Engineer: How does a helical minibinder grip a site made largely of loops, where exposed backbone and small residues mingle with charged and aromatic side chains? The target is an RlpA-like double-psi beta-barrel domain-containing protein from Hymenoscyphus.

Target sequence: MQFPECILATLALSLPLASAFSGKATFYEPNGLGSCGQQLTADSGTVALSRSHDGNCGRTVRVNLNGRSVTAKVADACSGCVSDGIDLTKSKFLELGGNTGTASLSVSWDFV

Starting binder: SLRRLRRSFRKYKRLKRRVNRFLRKFKKKAPGSVADVNSAESYMKLADRAYKDGLKEALDFYYDKTKAQYKYMQKEYRKL

Co-folded model of the target and the binder:
């Protein structure tokens, strides 16, 4: 079958690039089994997503702030995160430019 | 101010006592929910640290995280 519409080319002109999510990034220090079945620590390089993003275990997100970018694997759920808020393990939060005195960072993020 | 910090901590201590009491029964009835317990305990540790460090904004934030986690776990517990 001819696939001239390699539809991506035609319809992509009418679609914006997928919008990054915008939300607050916080940190936590897990010590034990996460909701995706992985043992977690503050250094696991992982992220917890809000319950509105359930079902994304194992996917990777890219988190951006002020020209800095980090990636983190989805390995947990954050019941206290609103909408597109995320909870990074401490190591990733520090890598993004946070510190232990920072309550939250306003970030953009998306699945990669 | 120190007065506002201490007020926030008193509010948090009341929540912490309720959460710890609840966690004792939650662990017995829902032993497979380890991740939720770990999250609640992590937030409480971070709230305690924030108070020790005089960081009211961080304390209030981890109070809110602890409260939200607790409410979620209460809903899950009622399903049991």
């Amino acid at each position: 079958m001819q696939f001239p519409e390699c539809i991506l080319a035609t319809l992509a002109l009418s679609l914006p690039l997928a919008s990054a999510f915008s939300g607050k990034a916080t940190f936590y220090e897990p010590n034990g089994l996460g909701s995706c079945g992985q043992q977690l620590t503050a250094d696991s390089g992982t992220v917890a997503l809000s319950r509105s993003h359930d079902g994304n275990c194992g996917r990777t997100v890219r988190v951006n702030l002020n020209g800095r970018s980090v990636t983190a694997k989805v390995a947990d759920a954050c019941s206290g995160c609103v909408s597109d808020g995320i909870d990074l393990t401490k190591s990733k939060f520090l890598e993004l430019g946070g510190n232990t005195g920072t309550a939250s960072l306003s970030v953009s993020w998306d699945f990669v | 101010s120190l007065r506002r910090l201490r007020r926030s901590f008193r509010k948090y201590k009341r929540l912490k006592r309720r959460v710890n009491r609840f966690l004792r029964k939650f662990k017995k009835k829902a032993p497979g929910s380890v991740a939720d317990v770990n999250s609640a305990e992590s937030y409480m540790k971070l709230a305690d640290r924030a108070y020790k460090d005089g960081l009211k904004e961080a304390l209030d934030f981890y109070y809110d995280k602890t409260k939200a986690q607790y409410k979620y776990m209460q809903k899950e517990y009622r399903k049991l």

Analyst: Its second and third helices lie against those loops and the neighbouring strands. Every structure and outcome here comes from a prediction model, not a measurement, and real binding may differ.

Engineer: Would Ser39→Arg/Phe61→His/Lys75→Gln strengthen the starting binder's grip?

Analyst: Yes, predicted binding strengthens, making this the incumbent, our best so far. On the second helix, Ser39 only grazed the target. Arg39 forms salt bridges with the target's Asp76 and Asp87 and hydrogen-bonds to its Tyr28 and Ala77 backbone. On the third helix, His61 keeps phenylalanine's contacts and position 75 stays off the interface. Arginine meeting acidic residues is the likeliest explanation, though no design isolates it.

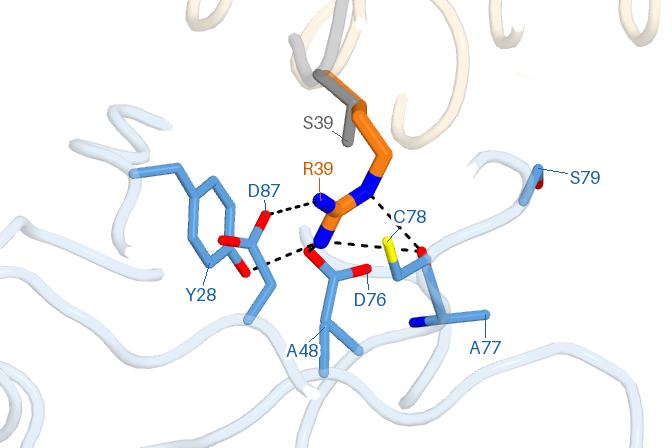
Ser39→Arg near the target's Tyr28, Asp76, Ala77 and Asp87, with the old side chain gray, the new one orange and target residues blue. In every panel, a dashed line is a polar contact in that particular model; the discussion ignores those that don't recur across predictions.

Engineer: Does Glu57→Trp give better affinity than the incumbent has?

Analyst: No, predicted affinity is far poorer. Glu57, on the third helix, rests against the target's Ala103, and tryptophan spreads onto Gly101 and Thr102 too. The added contact doesn't explain the loss; perhaps this loop of small residues offers a large ring little shelter.

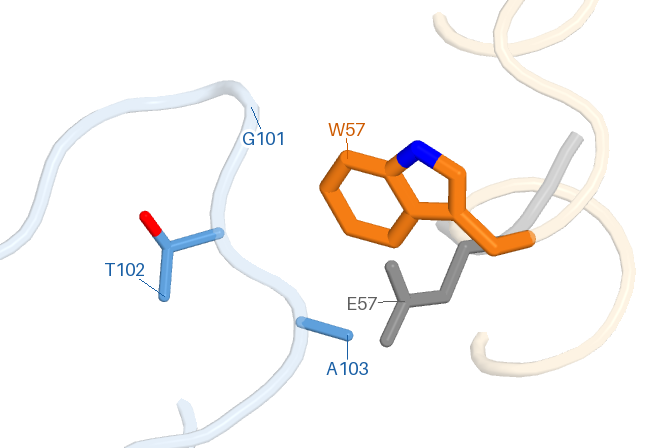
Glu57→Trp beside the target's Gly101, Thr102 and Ala103.

Engineer: Would Ala68→Ser be a step backward?

Analyst: No, in the model it is more like standing still, so alanine stays. Either side chain just brushes the target's Gly80 from the third helix, and the hydroxyl finds no partner.

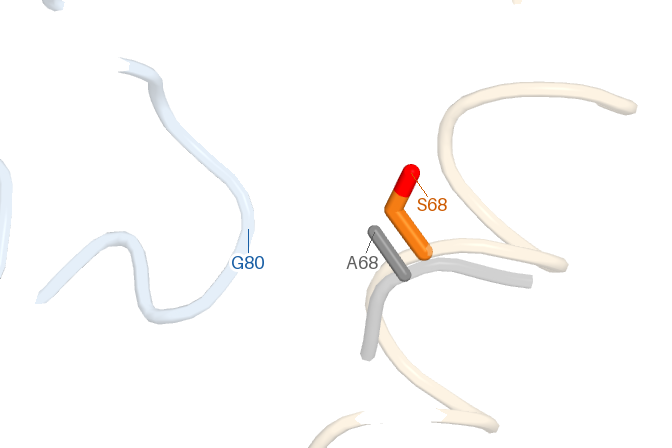
Ala68→Ser beside the target's Gly80.

Engineer: Should Gln69→Glu go into the affinity-maturation round?

Analyst: Yes, it is predicted to boost binding and joins the incumbent. Gln69, on the third helix, hardly reached the target's Ser79, whereas glutamate hydrogen-bonds to both its side chain and backbone. A carboxylate is a strong acceptor, which probably outweighs the binder's Arg39 losing its bonds to the target's Tyr28 and Asp87.

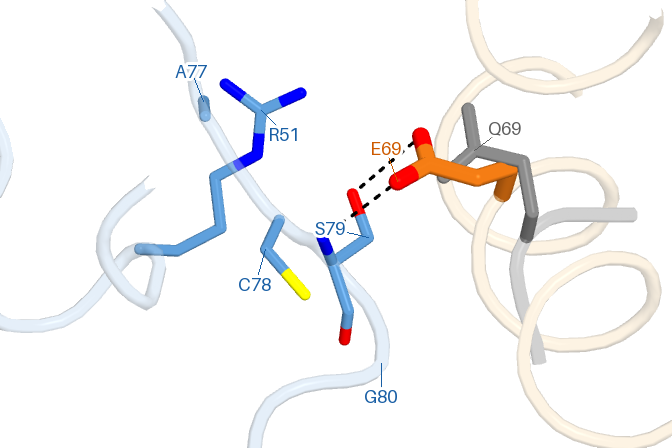
Gln69→Glu near the target's Arg51, Ser79 and Gly80.

Engineer: As we decide what to keep, should the Ala35→Phe design bind worse than the incumbent?

Analyst: Yes, it is expected to be worse. The binder's Ala35, on the second helix, sits against the target's Gly34 and Ser35. Phenylalanine reaches no new partner, suggesting that a methyl group already fills the available space.

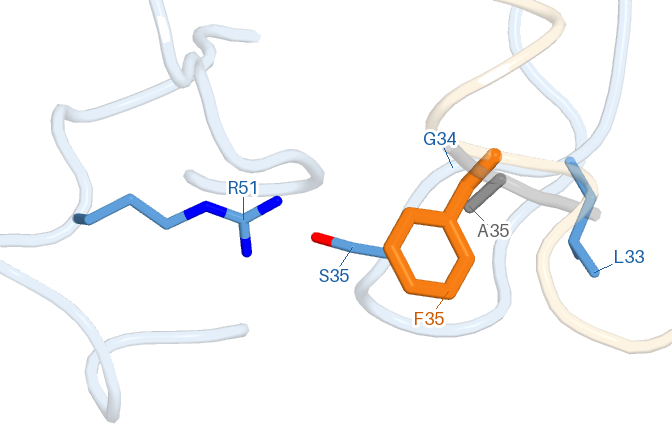
Ala35→Phe against the target's Leu33, Gly34 and Ser35.

Engineer: Would Leu46→Tyr tighten the grip?

Analyst: No, the modelled grip weakens sharply. From the second helix, Leu46 touches the target's Tyr28 and Glu29, while tyrosine keeps only Glu29. The binder's Lys65 and Glu69 also lose contacts along the target's Cys78 to Gly80 loop, so the ring may shift the whole binder.

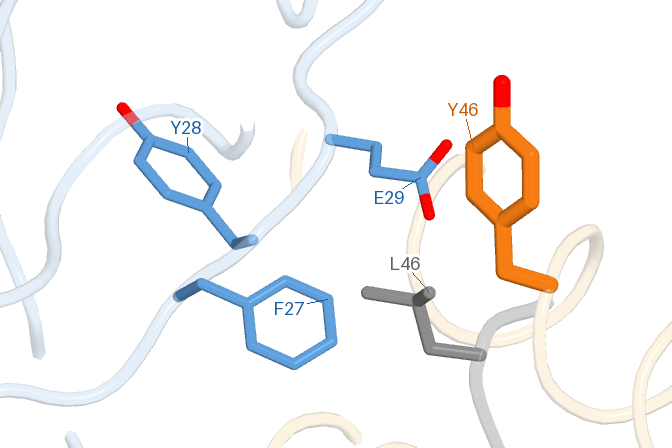
Leu46→Tyr beside the target's Phe27, Tyr28 and Glu29.

Engineer: Does Ala35→Arg improve on the incumbent's affinity?

Analyst: No, computed affinity is poorer. Arginine meets the same Gly34 and Ser35 of the target as alanine and gains no salt bridge. Since phenylalanine also fares worse, size looks like the shared problem.

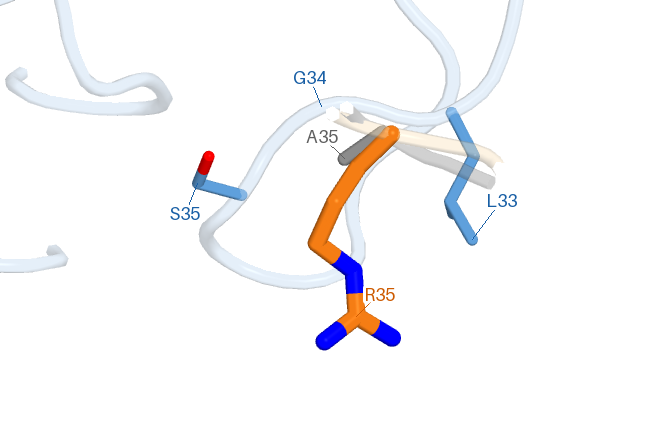
Ala35→Arg against the target's Leu33, Gly34 and Ser35.

Engineer: Would Arg49→Gly set the binder back?

Analyst: Yes, predicted binding worsens. Arg49, on the second helix, pairs with the target's Glu29, despite lying near its positive Lys90. Glycine gives up that salt bridge and also tends to destabilize helices, so either effect could be responsible.

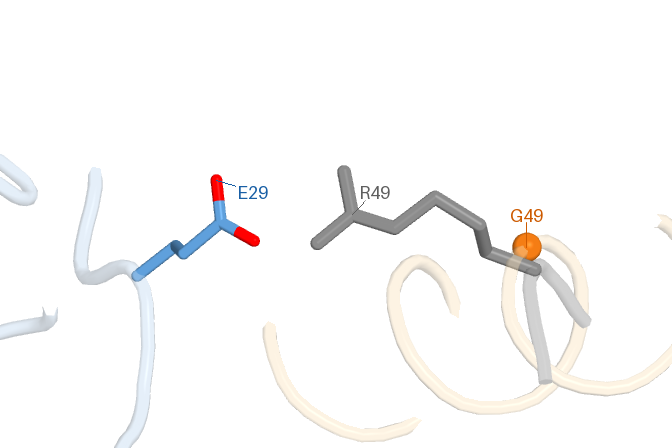
Arg49→Gly opposite the target's Glu29.

Engineer: Does Tyr62→Gln belong in the maturation round?

Analyst: It is optional, since predicted binding seems unaffected, and the incumbent keeps tyrosine. Glutamine, on the third helix, loses Tyr62's hydrogen bond to the target's Phe27 backbone. The binder's Lys65 picks up a bond to that backbone, which may compensate.

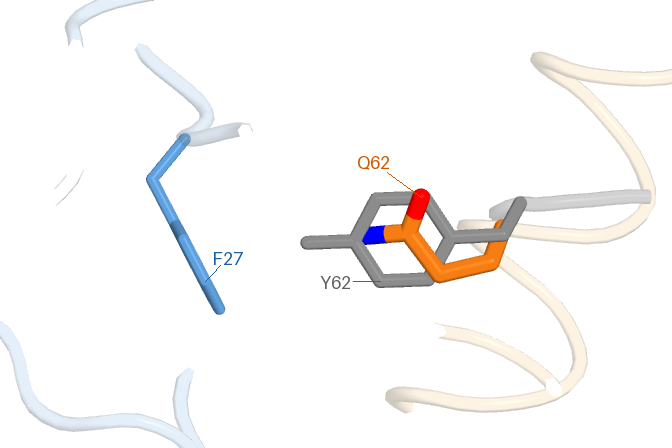
Tyr62→Gln beside the target's Phe27.

Engineer: Should we expect Ser42→Lys/Arg49→Asn/Tyr62→Trp to bind worse than the incumbent?

Analyst: Yes, far worse in the prediction. On the second helix, Lys42 touches the target's Glu29 without serine's hydrogen bond to its backbone, and Asn49 loses the salt bridge. Trp62 gives up the bond to the target's Phe27. Polar anchors go on both helices, and the blame can't be divided.

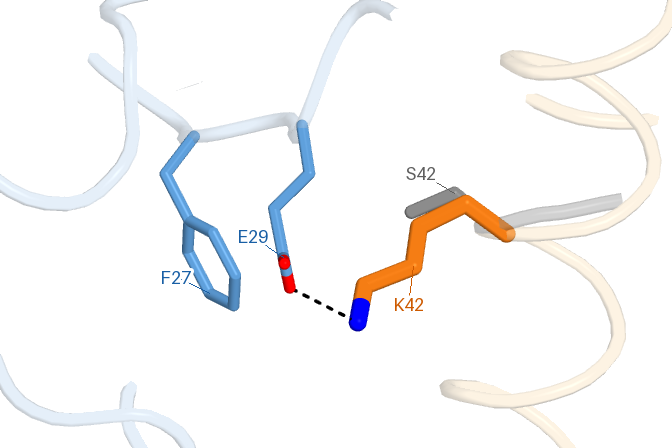
Ser42→Lys near the target's Phe27 and Glu29, with the old binder laid onto the new pose.

Engineer: Would Leu46→Asn strengthen the binder's hold?

Analyst: Yes, modelled binding strengthens, and this becomes the incumbent. Leucine only leaned on the target's Tyr28 and Glu29, but asparagine hydrogen-bonds to the Glu29 backbone. The binder's His61 also gains a bond to the target's Phe27 backbone, although its Tyr43 lets go of the target's Asp87. Given tyrosine's result, this spot appears to suit a compact polar group.

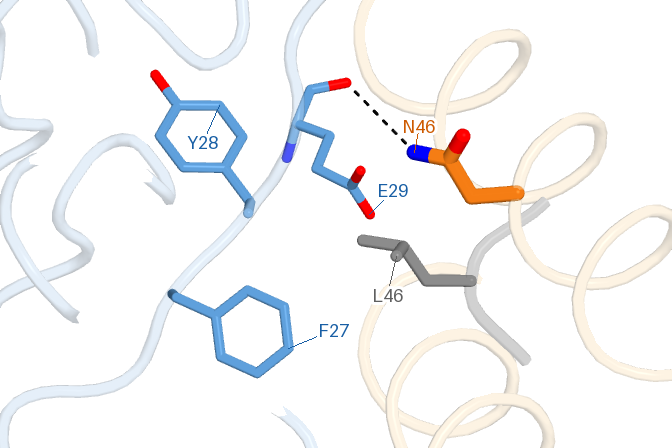
Leu46→Asn beside the target's Phe27, Tyr28 and Glu29.

Engineer: Does Ala35→Asp/Arg39→Lys/Glu69→Gln raise affinity above the incumbent's?

Analyst: No, predicted affinity falls a long way. Asp35 gains a salt bridge to the target's Arg51 but sits near its negative Asp76. Lys39 keeps the links to Asp76 and Ala77, yet loses arginine's hydrogen bond to the target's Ser35. Gln69 drops the bond to the target's Ser79. That reverses an earlier gain and probably contributes, but all the mutations are suspects.

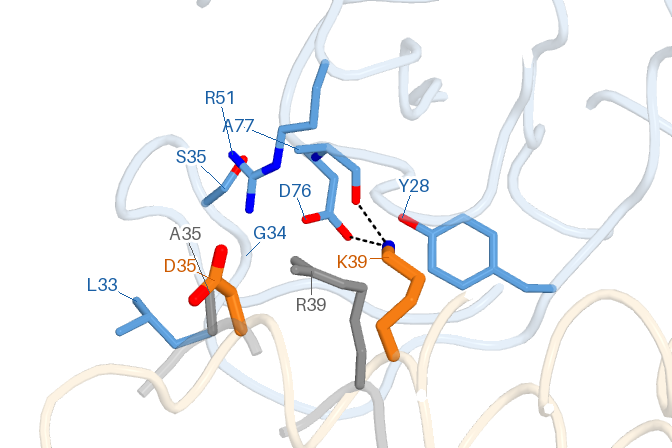
Arg39→Lys and Ala35→Asp near the target's Ser35, Arg51, Asp76 and Ala77.

Engineer: Would Glu69→Met be a backward move?

Analyst: Yes, computed binding worsens greatly. Methionine still touches the target's Ser79 but cannot replace glutamate's hydrogen bond. Together with the glutamine comparison, this suggests the position needs a charged acceptor more than a side chain of the right length.

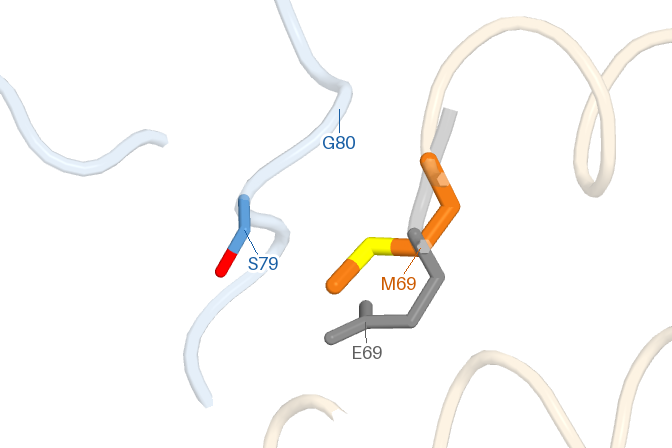
Glu69→Met beside the target's Ser79 and Gly80.

Engineer: Should Ser33→Lys/His61→Asn go forward into maturation?

Analyst: Yes, the pair is predicted to boost binding and enters the incumbent. The binder's loop position 33 makes no lasting contact either way. Asn61 trades histidine's bond to the target's Phe27 backbone for one to its Ala103 backbone. The binder's Ser42 moves its bond from the target's Glu29 to the Asn31 backbone, and Arg49 loses its salt bridge, so that pairing looks dispensable here. The binder may sit better overall, but neither mutation can take sole credit.

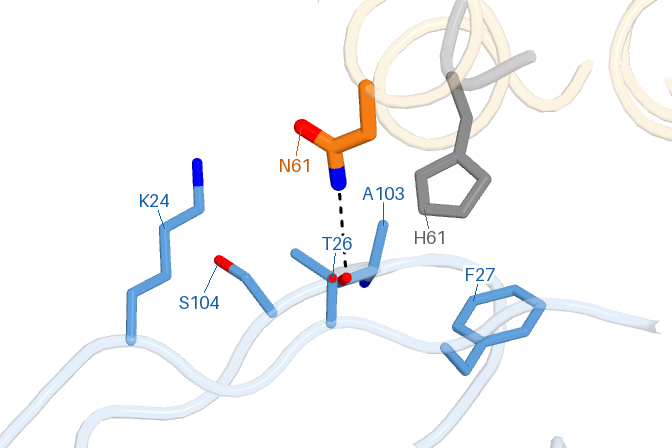
His61→Asn near the target's Thr26, Phe27 and Ala103.

Engineer: Is the Tyr72→Phe design likely to bind worse than the incumbent?

Analyst: No, it is predicted to bind about the same, and tyrosine stays. Both rings lie against the target's Arg51 and Ser79 from the third helix, so the hydroxyl seems to add little.

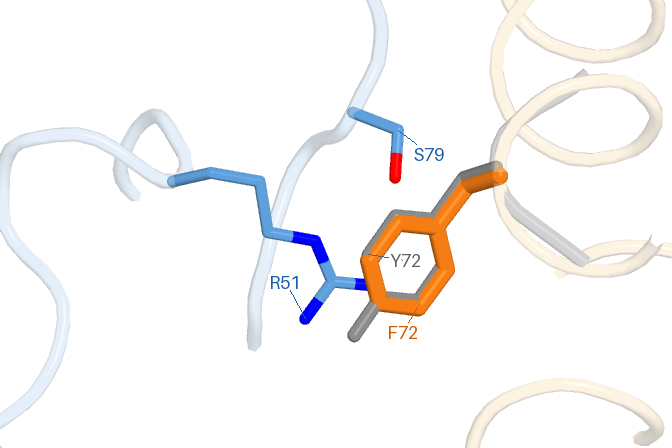
Tyr72→Phe against the target's Arg51 and Ser79.

Engineer: Would Val34→Tyr give a firmer grip?

Analyst: No, the predicted grip is much weaker. Val34, on the second helix, nestles against the target's Leu33, which tyrosine scarcely meets. The binder's Asn46 loses its backbone bond and Ser42 returns to the target's Glu29, suggesting that the ring displaces the helix.

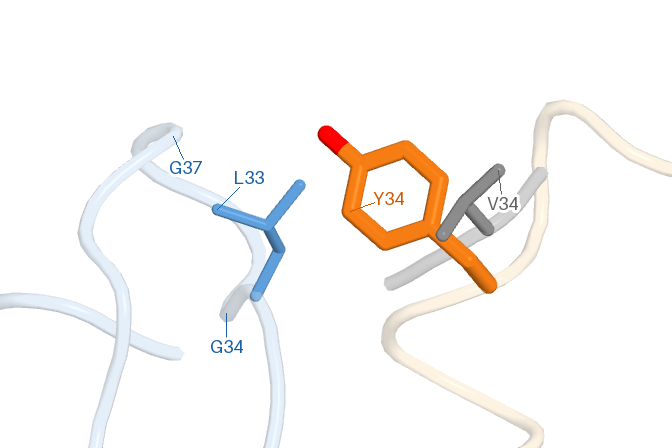
Val34→Tyr near the target's Leu33 and Gly34.

Engineer: Does Val34→Trp/Ser42→Lys/Ala68→Arg offer better affinity than the incumbent?

Analyst: No, predicted affinity is far poorer. In the incumbent, Val34 touches the target's Leu33, Ser42 its Pro30 and Asn31, and Ala68 its Ser79. With all of them enlarged, the model cannot place the binder reliably, so the new contacts are unknown. Crowding is plausible but unproven.

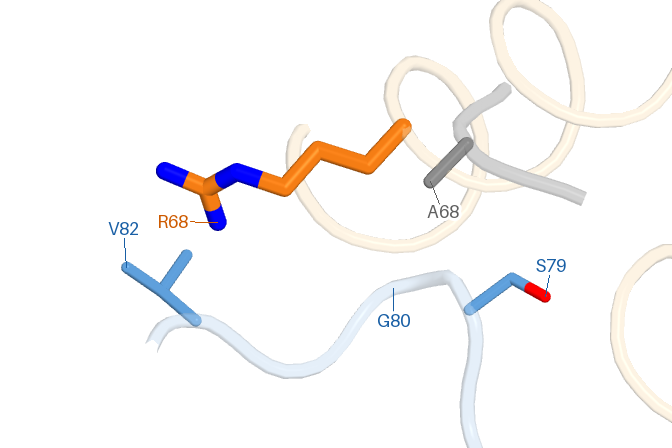
Ala68→Arg near the target's Ser79, Gly80 and Val82.

Engineer: Which design comes out best overall?

Analyst: The one carrying Ser33→Lys/Ser39→Arg/Leu46→Asn/Phe61→Asn/Gln69→Glu/Lys75→Gln. It is predicted to bind far better than the starting binder, and its interface is modelled with confidence.

Final binder: SLRRLRRSFRKYKRLKRRVNRFLRKFKKKAPGKVADVNRAESYMKNADRAYKDGLKEALDNYYDKTKAEYKYMQQEYRKL

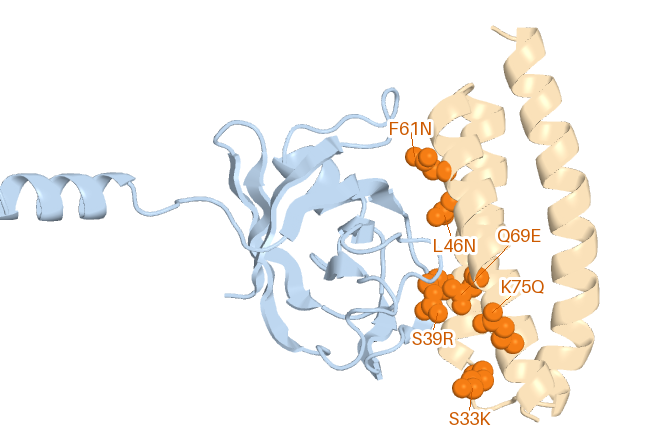
The final complex, with the target pale blue, the binder pale orange and side chains that differ from the start as orange spheres.

Engineer: So what does this target want from a binder?

Analyst: The predictions favor well-placed polar groups, many of them bonding to exposed backbone. The clearest cases are a carboxylate at binder position 69, which ends up engaging the target's Ser79 and Arg51, and a compact amide at 46 for its Glu29 backbone. Arg39, facing the target's Asp76, and Asn61, facing its Ala103, also feature, though both arrived alongside other mutations.

The binder's Asp36 pairs with the target's Arg51, Asn38 bonds to its Leu33 backbone, and Tyr43 and Lys65 hold its Asp87, but none is varied here. Position 62 tolerates glutamine, 68 serine and 72 phenylalanine.

The predictions also favor keeping the binder's Val34 and Ala35 compact and, less certainly, retaining Ser42. They argue against large aromatic rings at 34, 35, 46 and 57, arginine at 35, glycine at 49 and an uncharged side chain at 69.